Reshaping a minibinder for a DUF3016 protein

The surface our binder covers is a sheet of strands, with hydrophobic patches among charged side chains and an acidic helix alongside. It belongs to a DUF3016 domain-containing protein from a Betaproteobacteria bacterium.

Here is the target: MKKAVLFLGAVLASTGALAKLDLNGVALGASEKEVKKSFPSALCKPLEWKSAATDRRCDDSKISLAGVEARVTFYLKNDAVQAFDLRFNTSDLDKVMPQLKSRYGKPSAETKDTIEQPGKEPRVVYKVLWEQGKDRASLVAQMDKKRVQLTASRGNWEEEIYRIR

And the starting binder, 66 residues in three helices: MEIFKNLSKEERSRLYIKLKDLLKKNPDKFKKIVDEFFSEVDDDDEFAKRFIFRLASLELRFKRSQ

This is the structural model for those sequences.
């Protein structure tokens, strides 16, 4: 009996039907090869400590996302991205956020906290969370600073990254 | 403040867990501590900034897990 060749590949070739926590098509679980394909300037090297959660990292200090310059780090274990972070200037938040919401879908939470400071301008901290099963992405922007950081991770990576194996 | 420059990886792991526990017990105190970290972190300390930004996201994640 011919196995019908079983087009498992056809099922796997479906693109983008599920919301994914990704940067330029590189999602949690992606291989280093996939990282390098989408980020050809990335520099990949062994992690400098023996983390329980990561054995390699890939860094690109100058990428384009939504038409703006950003920096990215991918954290891998056993050739699979376990987390990534994206860093860009706060002045670009209005350009980047719509693309993130389009790609990631509706946030599961979104807050804006105002912290009063005597004799100073209030500090505003903006936070967004997306959740996808065991995966999550969170964005934090301290609006009086020039840094926005998006962190995506799966499982307990954030608890385990500094634990020594 | 140089708190992060003097911490080993293992000490940072314990600090993360300690602050996660504090968030459960006293969310207002957690928020004050994270805010103090933001106001005192050295702009040149990329590692500390990444860590503090991750701590800042814990409050939102914790409320969602309730």
């Amino acid at each position: 009996m011919k196995k019908a060749v079983l087009f498992l590949g056809a099922v796997l070739a479906s693109t983008g039907a599920l919301a994914k926590l990704d940067l330029n098509g590189v999602a949690l679980g992606a291989s280093e090869k996939e990282v390098k394909k989408s980020f050809p300037s990335a520099l990949c090297k062994p992690l400098e400590w023996k983390s329980a959660a990561t054995d390699r990292r890939c860094d690109d200090s100058k990428i384009s996302l939504a038409g703006v310059e950003a920096r990215v780090t991918f954290y891998l274990k056993n050739d699979a991205v376990q987390a990534f972070d994206l860093r860009f200037n706060t002045s670009d938040l209005d350009k980047v956020m719509p693309q993130l919401k389009s790609r990631y879908g509706k946030p599961s939470a979104e807050t804006k906290d105002t912290i009063e400071q005597p004799g100073k301008e209030p500090r505003v901290v903006y936070k967004v969370l997306w959740e996808q099963g065991k995966d999550r992405a969170s964005l934090v922007a301290q609006m009086d600073k020039k840094r926005v950081q998006l962190t995506a991770s799966r499982g307990n990576w954030e608890e385990e990254i500094y634990r020594i194996r | 403040m140089e708190i992060f420059k003097n911490l080993s990886k293992e000490e940072r792991s314990r600090l993360y867990i300690k602050l996660k526990d504090l968030l459960k017990k006293n969310p207002d105190k957690f928020k004050k501590i994270v805010d103090e970290f933001f106001s005192e972190v050295d702009d040149d300390d990329e590692f500390a900034k990444r860590f503090i930004f991750r701590l800042a996201s814990l409050e939102l994640r914790f409320k969602r897990s309730q």

Every structure and every change in binding here comes from prediction, not from experiment. Each step makes mutations in the binder and compares the result with the parent, the best design so far.

Step 1. S13P+Y16R+F38I+K49H ranks far lower. In the parent, S13 rests on target Y162, Y16 on target E158 and E159, F38 on target Q142, and K49 on target R147. The variant has no reliable placement. Proline may disturb the first helix, but we cannot single it out.

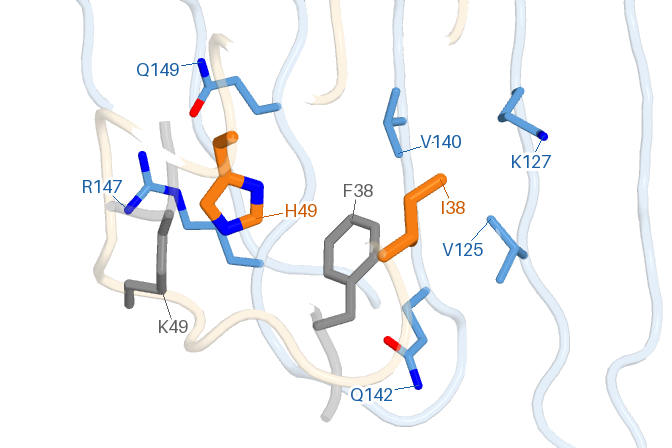
F38I and K49H near target V140, Q142 and R147, with old side chains gray, new ones orange and target residues blue. Dashes in these pictures mark polar contacts in a single prediction; the text goes by what most predictions agree on, which may be fewer bonds.

Step 2. A56K+L60Y is expected to hurt badly. A56 sits against target V140, and L60 lies across target A109, T111 and K127 through L129. No convincing complex remains, perhaps because these close-fitting sites lack room for the larger side chains.

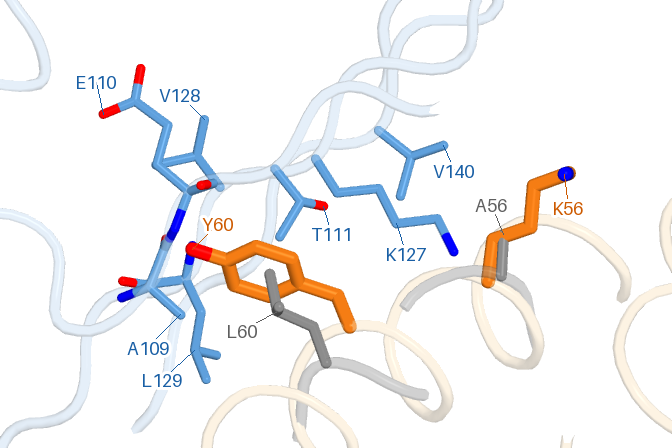
L60Y and A56K, overlaid on the parent's pose, near target A109, K127, L129 and V140.

Step 3. K49N ranks lower. Asparagine still touches target R147 and removes a pairing of like charges, which sounds favorable. However, binder A56 loses its backbone hydrogen bond to target K127. The local contacts do not explain the drop.

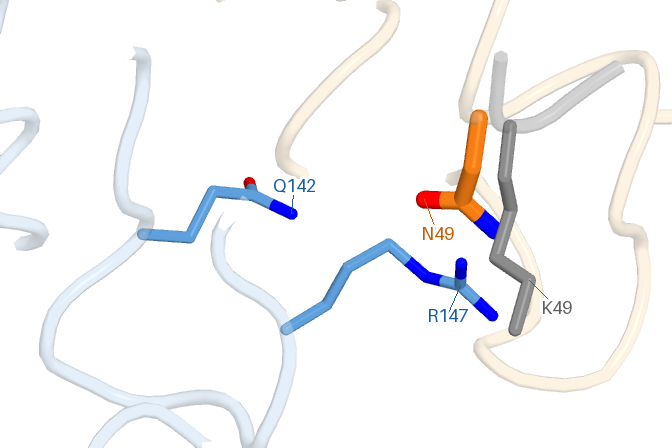
K49N beside target Q142 and R147.

Step 4. With R54E, the design ranks lower. Arginine packs against target W157 and E158 and hydrogen-bonds to the latter's backbone. Glutamate keeps only the E158 contact, and an acid probably suits this acidic helix poorly.

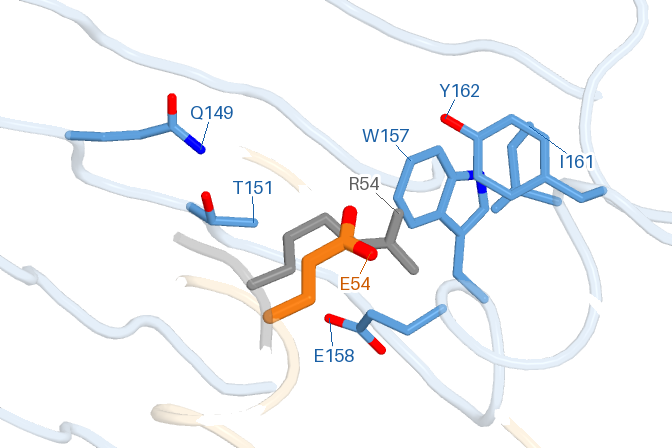
R54E near target W157, E158 and Y162.

Step 5. S39A+R64V is expected to help, and becomes the parent. Position 39, in the second helix, grazes target R123 either way. At the end of the third helix, R64 gives up target S108, A109 and a salt bridge to E131, while valine settles against target L129. That hydrophobic contact may contribute, though neither mutation is tried alone.

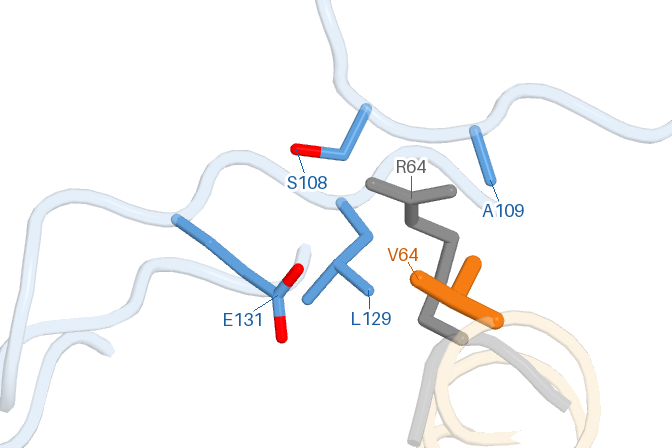
R64V among target S108, A109, L129 and E131.

Step 6. Y16R+D35T+R50H+L60N ranks far lower. It alters Y16 at the target's acidic helix, D35 against target I115, R50 with its hydrogen bonds to target T73 and Y75, and L60 on the sheet. The binder can no longer be placed with confidence. Making L60's hydrophobic contact polar is one plausible cause.

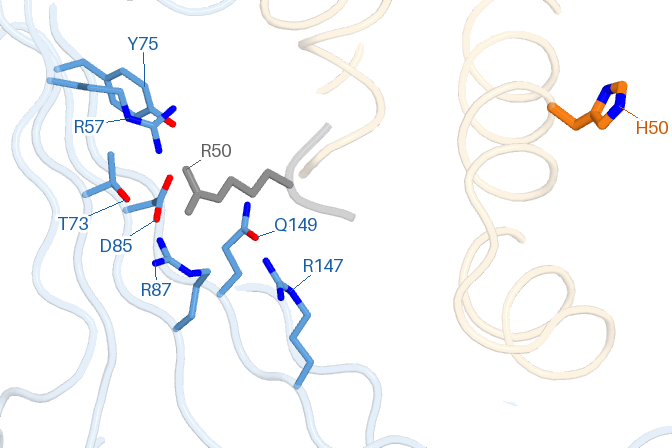
R50H, overlaid on the parent's pose, near target T73, Y75, D85 and R87.

Step 7. F38V+F51Y is expected to hurt considerably. V38 keeps target Q142 and adds contacts with target I115 and R123, but Y51 loses the hold that phenylalanine has on target Y162. The added hydroxyl may fit poorly, though the two effects are not separated.

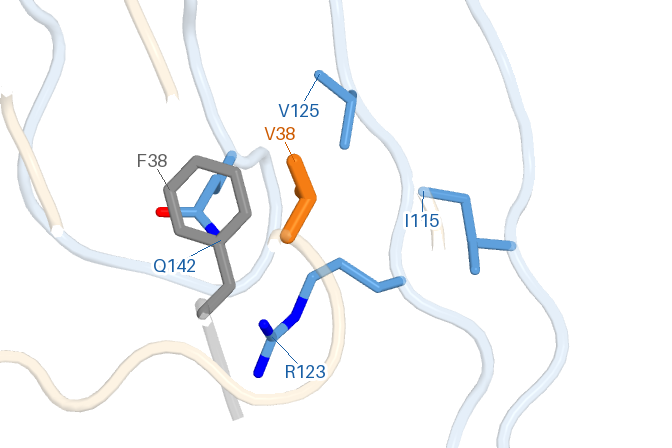
F38V near target I115, R123 and Q142.

Step 8. F53N ranks higher, and we carry it forward. Phenylalanine, midway along the third helix, lies against target V140, Q142, R147 and Q149. Asparagine keeps V140 and hydrogen-bonds to target S138 and the backbone of Q149. This largely polar patch seems to prefer a small hydrogen-bonding group to a ring.

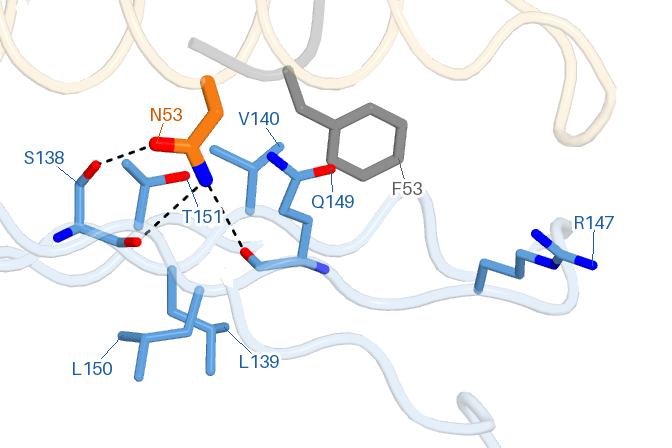
F53N among target S138, V140, R147 and Q149.

Step 9. For K31R+V41I+D43S+V64L, the ranking is far lower. R31 preserves the salt bridge to target D113, and L64 touches target S108 and A109. The losses are in the binder's loop: I41 drops a backbone hydrogen bond to target Q142, and S43 lets go of target K145 through R147. Loosening that loop may be the cost.

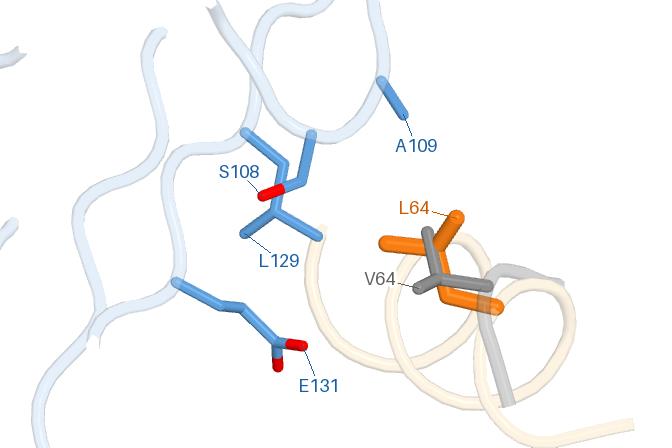
V64L near target S108, A109 and L129.

Step 10. D43P+K49Q also ranks far lower. Proline keeps target K145 but loses aspartate's hydrogen bonds to the backbone of target K146 and R147. Glutamine still bonds to target Q142 but releases R147. Together they appear to weaken the grip on this basic loop.

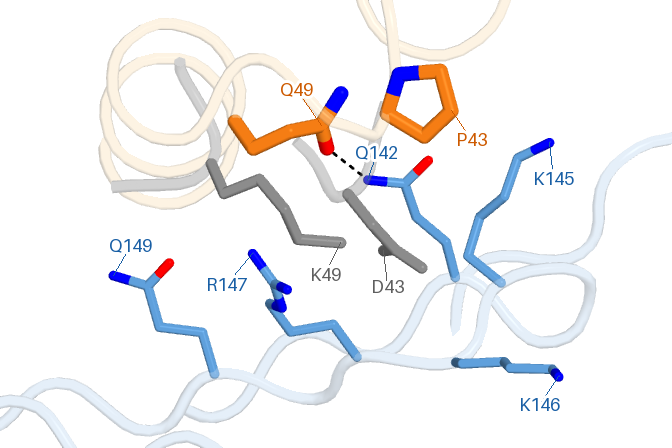
D43P and K49Q near target Q142, K145, K146 and R147.

Step 11. S13Y+F38E+F47E+R50T is expected to help, giving us a new parent. Y13 extends serine's contact with target Y162 to E159 and R163. E38 trades packing on target I115, V125 and K127 for a salt bridge to R123, while E47 leaves target Y162. T50 gives up target Y75 and D85, but hydrogen-bonds to target R147 and Q149 and removes a positive charge near target R57 and R87. Better charge matching is plausible, although the credit belongs to the set.

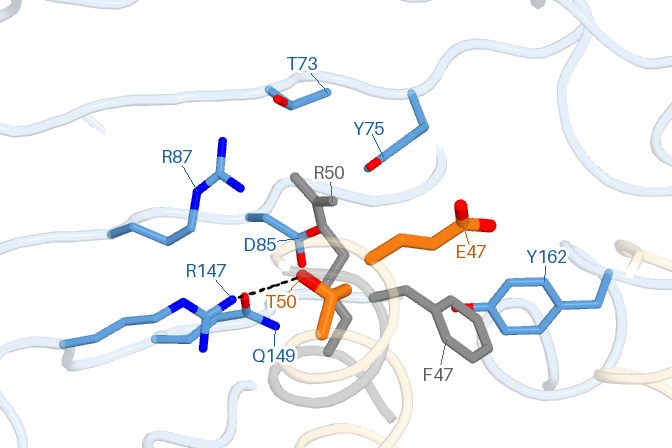
R50T and F47E near target R87, R147, Q149 and Y162.

Step 12. E10P+K20Y+E46D+L60M ranks about level, so the parent stays. P10 loses target I164, and Y20 replaces a salt bridge to target E159 with packing. D46 keeps its bridge to target R147 and exchanges R87 for R71. M60 touches the same residues as leucine, suggesting that a flexible hydrophobic chain also fits.

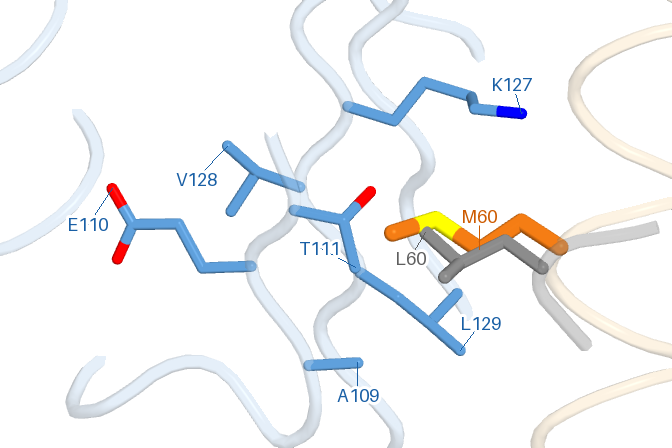
L60M against target A109, K127, V128 and L129.

Step 13. E38L+D43N+F51L+V64A is expected to make little difference. Salt bridges to target R123 and K145 disappear at positions 38 and 43, and A64 only brushes target L129. L51 still packs against target Y162. Neither bridge seems essential in this design.

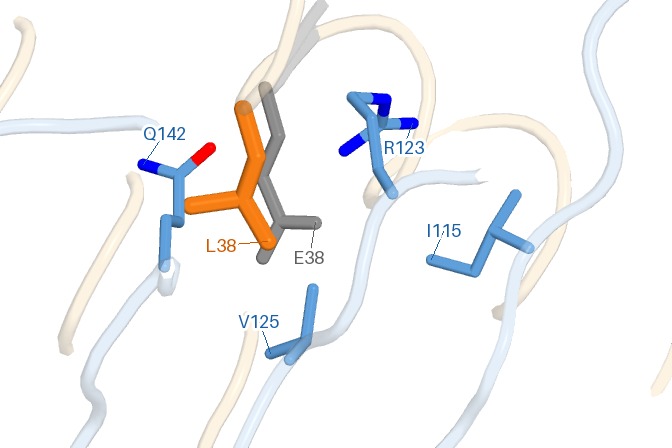
E38L near target I115, R123 and Q142.

Step 14. V64N leaves the ranking essentially unchanged. Asparagine keeps target L129, adds A109 and hydrogen-bonds to E131. So this position does not appear to need a hydrophobic side chain.

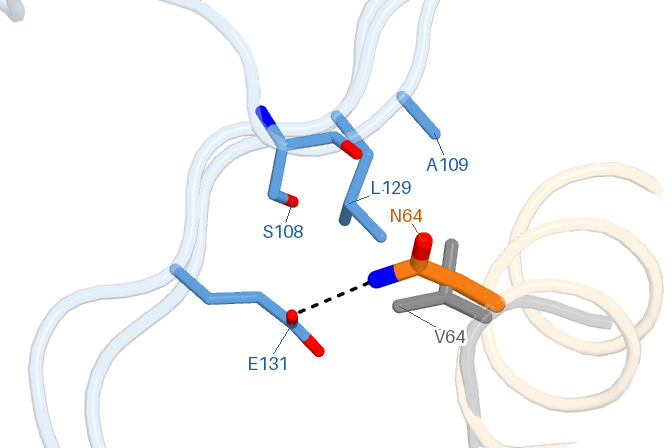
V64N near target A109, L129 and E131.

Step 15. E38K+A39P+E46D+K49R is expected to hurt. K38 loses the bridge to target R123 and, though it bonds to target Q117, approaches K120. P39 and R49 both move against target K145, while D46 loses target R87 and R147. Like charges may contribute. E46D keeps salt bridges in step 12, so its effect seems to depend on context.

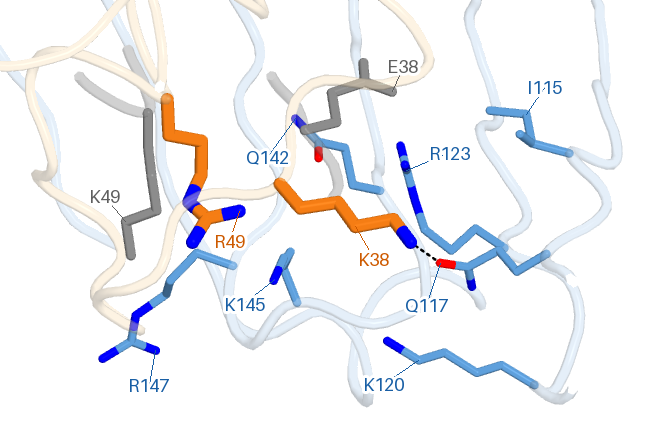
E38K and K49R near target K120, R123, K145 and R147.

Step 16. Y13L+E46R ranks much the same as the parent. L13 keeps all of tyrosine's partners. R46 gives up bridges to target R87 and R147 and sits near target R57 and R87, but it bonds to target Y75 and pairs with D85. Those new partners may offset the charge reversal.

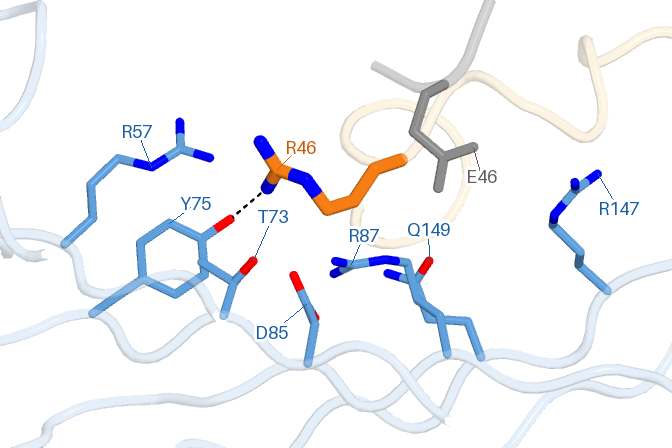
R46 replacing E46 near target Y75, D85, R87 and R147.

Step 17. R12W+I17N+A39D+F51M brings no clear change in rank. W12 loses target Y162, while N17 leaves target E159 to bond with the Y162 backbone. D39 gains a hydrogen bond to target Q117 and a bridge to R123, and M51 stays on target Y162. Gains and losses may simply cancel.

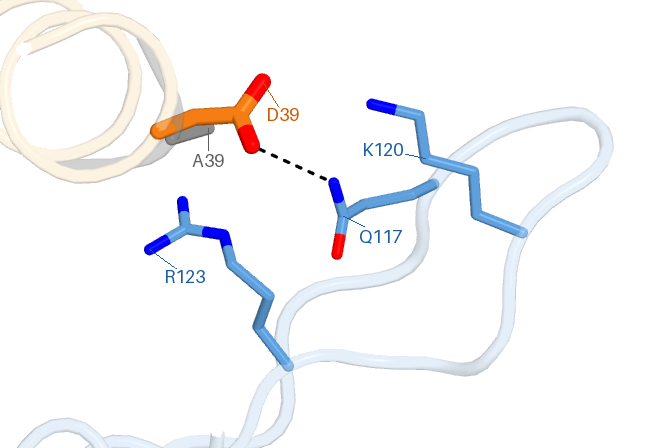
A39D near target Q117, K120 and R123.

The best design is the one from step 11, carrying S13Y+F38E+S39A+F47E+R50T+F53N+R64V. It ranks far higher than the start, with a confidently predicted interface.

Its sequence is: MEIFKNLSKEERYRLYIKLKDLLKKNPDKFKKIVDEFEAEVDDDDEEAKTFINRLASLELRFKVSQ

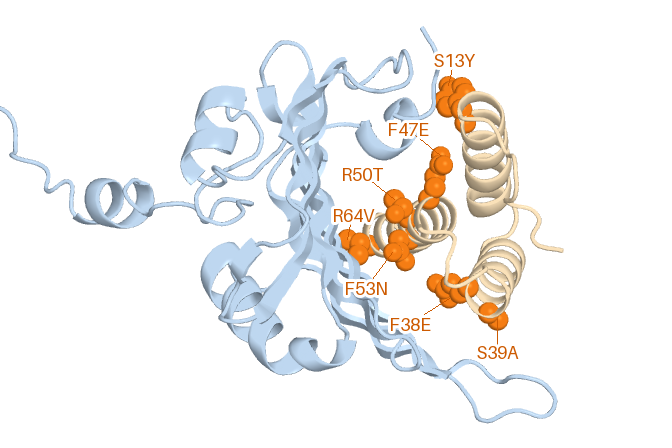
The final complex, with the target pale blue, the binder pale orange and side chains that differ from the start shown as orange spheres.

So what does this target want? The predictions favor a third helix fitted closely to the sheet. The clearest evidence is for asparagine over phenylalanine at binder position 53, near target V140 and Q149, arginine over glutamate at 54, beside target W157 and E158, and lysine over asparagine at 49.

Less directly, they favor alanine at binder position 56, leucine or methionine at 60, and a small polar residue such as threonine at 50. Target Y162 accepts phenylalanine, leucine or methionine at binder position 51, and tyrosine or leucine at 13. Acids at binder positions 38, 43 and 46 complement the target's basic residues, though each can be replaced in some combinations. Position 64 tolerates valine, alanine or asparagine.

The predictions argue against an acid at 54 and, with less certainty because the mutations come in groups, against bulk at 56, tyrosine or asparagine at 60, tyrosine at 51, lysine at 38, and changes that detach the binder's loop from target K145 through R147 along with neighboring contacts.